# Side-chain swaps in a nanobody against a phosphotyrosine protein phosphatase I domain protein

The target is a phosphotyrosine protein phosphatase I domain-containing protein from Actinomycetes.

Target sequence: MSPEHQKPSVLFVCSTNSGKSQMAAGLMRKEAGGRIDVHSGGTHPGTEVNEQSARSLREVGADMSGERPKPIDPGLLCSVDRVVILGQNAQLDPPEGVRVERWETDEPSQRGIEGEERMRLIRDDIAARVRALAEELTGGES

Starting nanobody, numbered sequentially along the chain: DVQLQASGGGSVQAGGSLRLSCVASQNLFDIGGMGWYRQVPGSQRERVALISNYRIKYAGSVEGRFTISRDNAKNSIYLQMNNLKPEDSAVYYCRAYTENHYWGQGTQVTVSS

Computed backbone of the complex, before any changes:
Amino acid sequence: MSPEHQKPSVLFVCSTNSGKSQMAAGLMRKEAGGRIDVHSGGTHPGTEVNEQSARSLREVGADMSGERPKPIDPGLLCSVDRVVILGQNAQLDPPEGVRVERWETDEPSQRGIEGEERMRLIRDDIAARVRALAEELTGGES
Amino acid sequence: DVQLQASGGGSVQAGGSLRLSCVASQNLFDIGGMGWYRQVPGSQRERVALISNYRIKYAGSVEGRFTISRDNAKNSIYLQMNNLKPEDSAVYYCRAYTENHYWGQGTQVTVSS
């Protein structure tokens, strides 16, 4: 593999890989347009993606409808450029040298906002973080 | 349980080359990745290079000089180290990362001015 052909890579992680990590991955695929190798996984994967999450992404032109929750691949975990943990419940033991960060995303239900509005606010919080990370991973270069 | 056997260390003058080898007791690439770390006394181990089915990674200090490769038939990885510098002197360790972490015994690399 040549360094000139190896694009940046990111792994988004949450517990079930049904909602937030799938939304982050879908939003990153839209943002980066193939310039970033995007992955997601769960520490305790569920059986199907969250429909409300998928619907909220389609509203902004992103997609997660073809995805399924899946476990984290250790070969991927040890080799991506960035691991992003969404939420408090996922626990990982990556090897030294892997860049890991944790996103404490907005939780609008704590202020009485539920349903579709709640999901849109969560999506928008994640989208802002995804834009910043995409800029960082591509070095601000085009 | 996984066992890793590293070899190929030695002494060389600056500008020289060495090739490290690491043999695993089983094929690890369907379930993880392998790499090389190095340590000088008094410091933490630092990742030098890593290879998985997904990508190859290098530390910035060795990029362009070191090349990691693998031979799946022999359950092995290699580190070709070219244009060696005195600051590359260290004990080099082979590591496997699956759901568990495994380390090989170290092999000493000494680069003299």

All structures and binding effects here are computational predictions, not experimental measurements.

## G32V

On this prediction, G32V makes binding much weaker. The binder's G32, in CDR1, only grazes target P74 and G75, and with valine the complex has no reliable model. A branched side chain may crowd this spot or disfavor a loop shape that glycine allows.

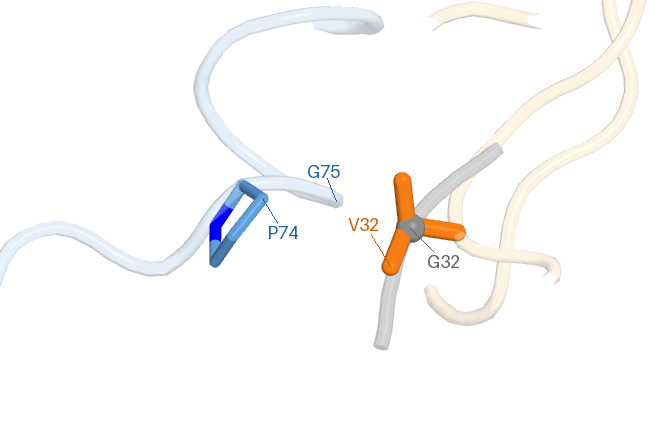
G32V near target P74 and G75, with the old side chain gray, the new one orange and target residues blue. In every panel, a dashed line is a polar contact in that particular model; the discussion ignores those that don't recur across predictions.

## G32N/Y54M/R55Q/H101R

Carrying G32N/Y54M/R55Q/H101R, the binder is expected to attach far less firmly. Besides the glycine, these swaps remove Y54's hydrogen bond to target D73, R55's salt bridge to target D37 and H101's packing on target P95. No convincing arrangement emerges, and no single swap can be blamed.

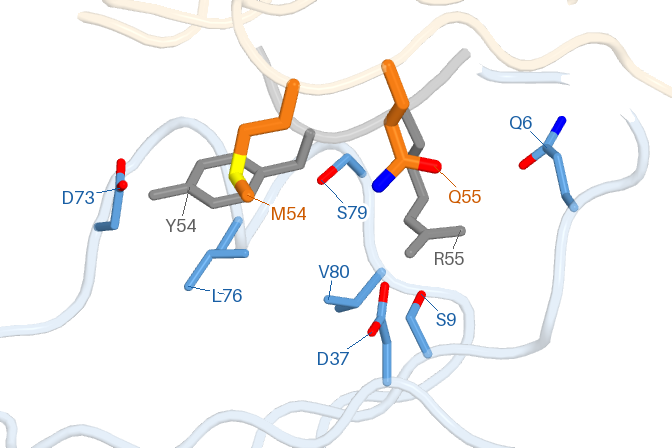
R55Q and Y54M with target Q6, S9, D37, D73, L76, S79 and V80.

## Y54D

If Y54D is made, the parent sequence remains by far the better predicted binder. Its Y54, in CDR2, hydrogen-bonds to target D73 and packs against D73, G75 and L76. The variant cannot be placed with confidence, plausibly because aspartate removes the ring and brings a negative charge toward an acidic residue.

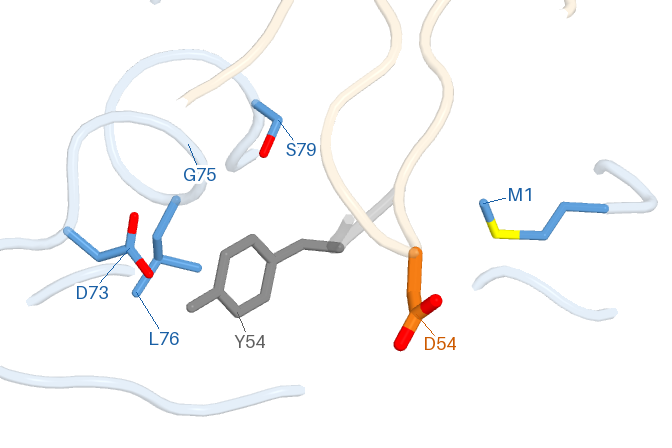
Y54D laid onto the parent's pose, with target D73, G75, L76 and S79.

## Y54M

The prediction for Y54M is much weaker binding, again without a dependable model. Methionine is uncharged and hydrophobic, but has neither a flat ring nor a hydroxyl for target D73. Charge repulsion therefore seems not to be the only problem with replacing this tyrosine.

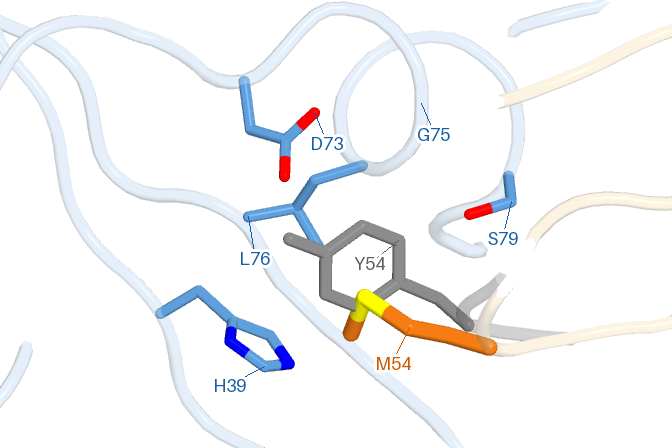
Y54M with target H39, D73, G75, L76 and S79.

## L28I/N53S/T98D/H101G

With L28I/N53S/T98D/H101G, the binder is predicted to hold much less firmly. Binder positions 28 and 53 make no lasting contact before or after. In CDR3, T98D gives up a faint touch on target P74, while H101G loses a hydrogen bond to the target's D93 backbone and packing on P95. The binder's S52 also lets go of target G75 and S79. Losing the histidine is a plausible cause, but it is not tested alone.

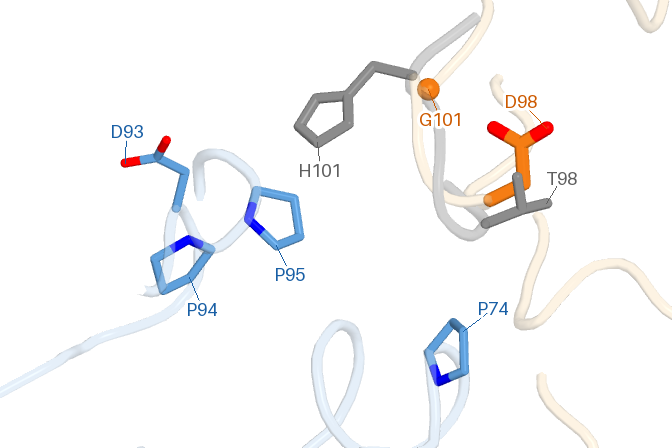
H101G and T98D with target P74, D93, P94 and P95.

## L50M/R55Y/T98L/E99Y

If L50M/R55Y/T98L/E99Y goes ahead, the parent sequence is predicted to be outperformed as a binder. In CDR2, R55 reaches target Q6, K7, S9 and S79 and forms a salt bridge with D37. Its replacement, Y55, packs against target S9, D37, S79 and V80 and hydrogen-bonds to D37 and H39. The binder's M50 keeps leucine's contact with target C78 but not with S79.

In CDR3, Y99 rests on target P74, which glutamate only brushed, and L98 makes no steady contact. The binder's H101 gains a hydrogen bond to target D93, while its Y97 loses packing on D93 and P94. The new rings seem well suited to their sites, but the gain belongs to the four swaps together, and all are carried forward.

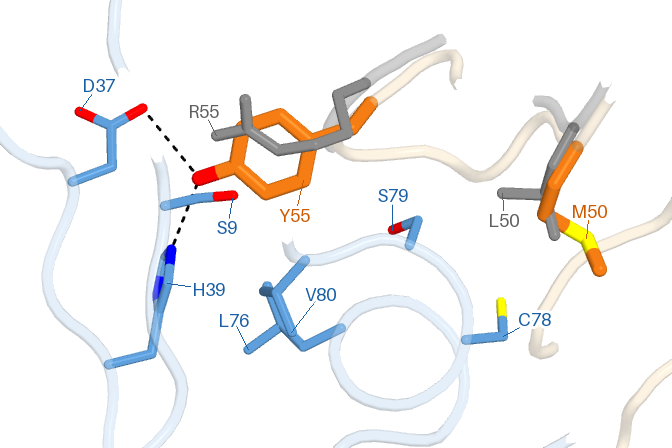
R55Y and L50M with target S9, D37, H39, L76, C78, S79 and V80.

## Y99M

On this prediction, Y99M weakens binding. Methionine does not maintain tyrosine's contact with target P74, and the binder's H101 loses packing and a hydrogen bond at target D93. Aromatic rings stack well on proline, which may explain why a flexible chain serves less well.

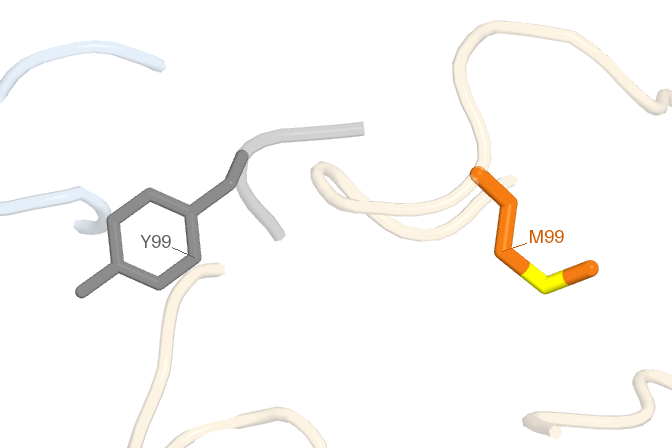
Y99M, with the parent laid onto the new pose and no target residue close enough to draw.

## Y97G

Carrying Y97G, the binder is expected to attach much less firmly. Its Y97, in CDR3, lies against target P74, L77, C78 and P95 and hydrogen-bonds to the D93 backbone. Glycine presumably leaves this largely nonpolar patch uncovered, and no trustworthy complex is found.

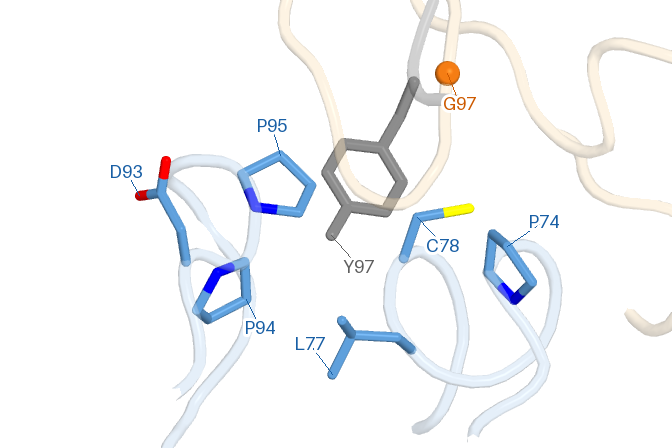
Y97G laid onto the parent's pose, with target P74, L77, C78, D93, P94 and P95.

## L28I

Once L28I is introduced, the parent sequence is surpassed in predicted binding. Neither side chain at this CDR1 position keeps contact with the target, but the binder's nearby I31 gains a backbone-to-backbone hydrogen bond with target G75. Isoleucine may help indirectly by adjusting the loop. The swap is kept, although it was earlier part of a much weaker combination.

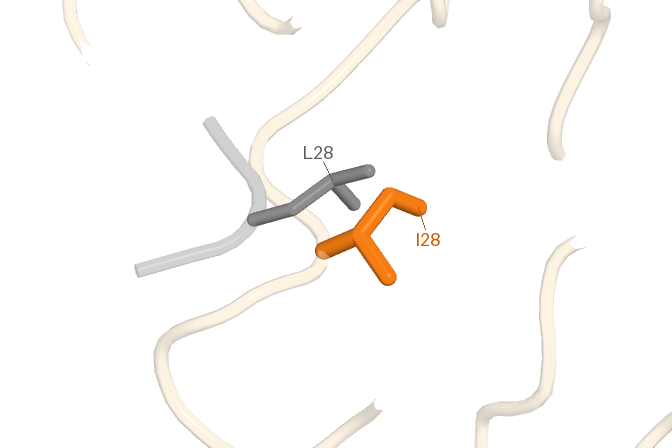
L28I, with no target residue close enough to draw.

## Y55E

Y55E is predicted to make binding far weaker. The binder's Y55 packs on target S9, S79 and V80 and hydrogen-bonds to D37 and H39, whereas the glutamate variant has no reliable placement. Losing the ring and approaching target D37 with a like charge probably both count against it.

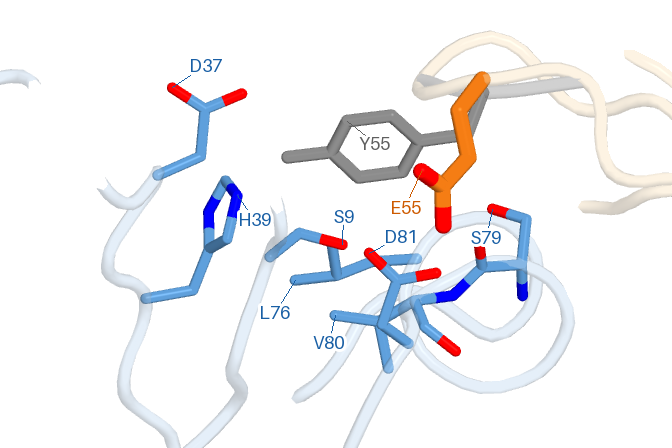
Y55E laid onto the parent's pose, with target S9, D37, H39, L76, S79, V80 and D81.

## I31V/G32M/Y55W/Y97V

Bearing I31V/G32M/Y55W/Y97V, the binder is expected to grip far less firmly, and its position becomes uncertain. The swaps alter two CDR1 residues beside target P74 and G75, remove the hydroxyl that serves target D37 and H39, and shrink the residue covering target L77 and C78. With so much changed, tryptophan at binder position 55 cannot be judged separately.

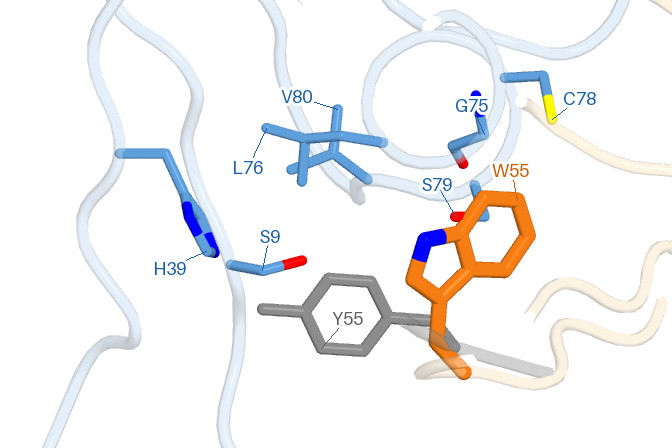
Y55W laid onto the parent's pose, with target S9, H39, G75, L76, C78, S79 and V80.

## M50L

If M50L restores the original residue, the parent sequence stays much the better binder in the model. Methionine packs on target C78 and S79, leucine here only on S79. The binder also loses Y37's packing on target E96, R47's hydrogen bond to the C78 backbone and K57's packing on S79. Leucine did reach target C78 in the starting design, so the advantage of methionine's longer, unbranched chain may depend on the surrounding swaps.

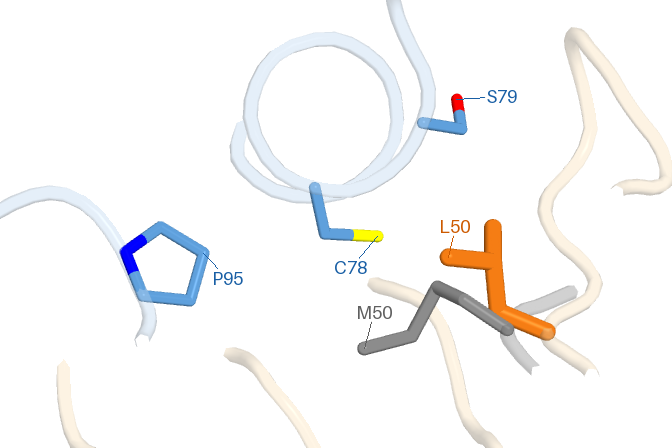
M50L with target C78, S79 and P95.

## Y97L

On this prediction, Y97L weakens binding greatly. Leucine still touches target C78 and P95, but loses P74, L77, P94 and the hydrogen bond to the D93 backbone. The binder's I31, Y37 and R47 also lose contacts. Together with the glycine result, this suggests that the site needs tyrosine's breadth and perhaps its hydroxyl.

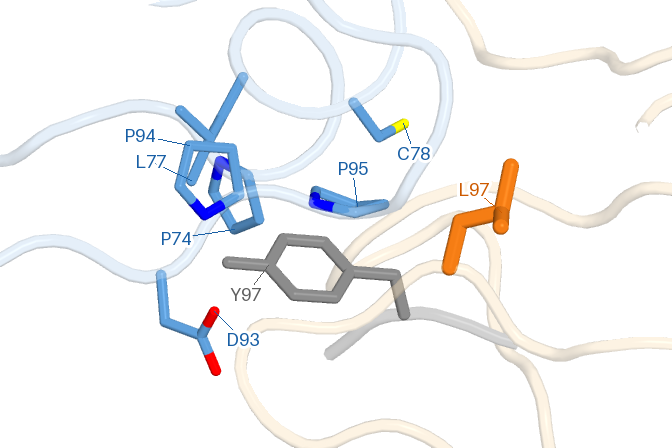
Y97L with target P74, L77, C78, D93, P94 and P95.

## S52N

With S52N, the binder is predicted to attach much less firmly. Its S52, in CDR2, sits against a target helix, hydrogen-bonding to the G75 backbone and to S79. Asparagine can also form hydrogen bonds, yet it yields no credible complex, perhaps because it is too large for the gap.

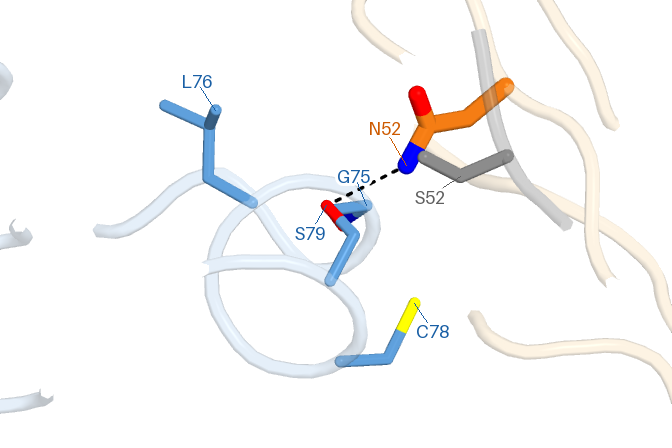
S52N with target G75, L76, C78 and S79.

## R95I

If R95I is made, the parent sequence is roughly matched as a predicted binder. The binder's R95, at the base of CDR3, packs on target P95 and forms a salt bridge with E96, whereas isoleucine only skims P95. Elsewhere, the binder's M50 gains packing on target P95 and Y55 on D37, while R47 loses target G97. The salt bridge appears dispensable, or its loss is offset. The swap is not kept.

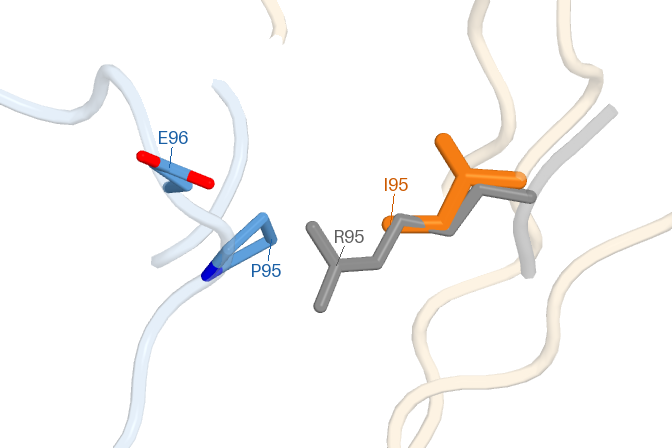
R95I with target P95 and E96.

## R95Y

The prediction for R95Y is stronger binding. Tyrosine also gives up the salt bridge to target E96, but it maintains packing on P95. The binder's Y55 gains contact with target D37, while R47 loses target G97 and H101 loses target P95. The contacts alone do not explain the gain, though a ring may suit the proline better than arginine or isoleucine does. This variant becomes the parent sequence.

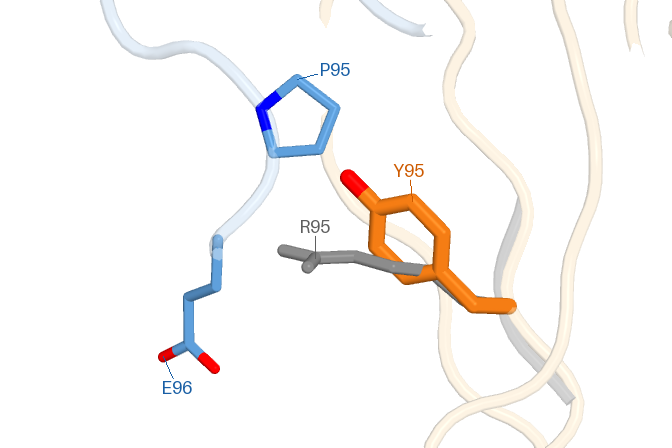
R95Y with target P95 and E96.

## Y54D in the parent carrying Y95

Carrying Y54D, this binder is expected to attach far less firmly. This time a complex is modelled, with the aspartate close to the like-charged target D73 and tyrosine's packing and hydrogen bond gone. The binder's Y55 shifts from target S9 toward G75 and L76, and its I31 and S52 lose hydrogen bonds to target G75 and S79, respectively. This supports the earlier inference that both the lost ring and the added charge matter.

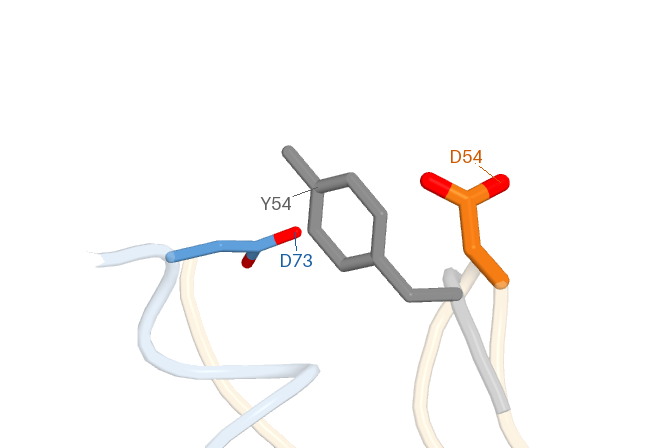
Y54D with target D73, the parent laid onto the new pose.

## The resulting design

The best design carries L28I/L50M/R55Y/R95Y/T98L/E99Y. It is predicted to bind far better than the starting nanobody, and its interface is modelled with confidence.

Final sequence: DVQLQASGGGSVQAGGSLRLSCVASQNIFDIGGMGWYRQVPGSQRERVAMISNYYIKYAGSVEGRFTISRDNAKNSIYLQMNNLKPEDSAVYYCYAYLYNHYWGQGTQVTVSS

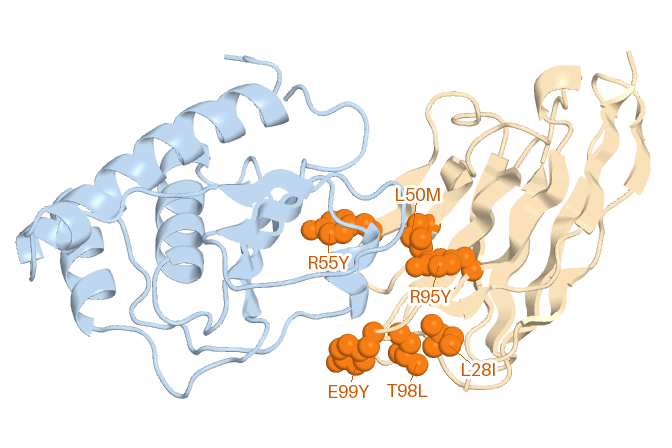
The final complex, with the target pale blue, the binder pale orange and side chains that differ from the start as orange spheres.

## What the target wants from a binder

The predictions favor aromatic side chains around the target's P74–S79 helix and its P95 loop. The binder's Y54 pairs a ring with a hydrogen bond to target D73, and Y97 spans helix and loop while bonding to the D93 backbone. Tyrosine is also favored at binder position 55, facing target D37 and H39, and at 95 and 99, against target P95 and P74.

Around these rings, the models prefer a small serine at binder position 52, glycine at 32, methionine at 50 against target C78, and isoleucine at 28, which seems to act indirectly. The binder's H101 bonds to target D93, and Y37, R47, I56 and K57 add contacts, though none of these is tested alone.

The predictions argue against acidic residues at binder positions 54 and 55, larger side chains at 32 and 52, and aliphatic replacements for Y54, Y97 or Y99. They do not require every salt bridge to be preserved, since the best design gives up those to target D37 and E96.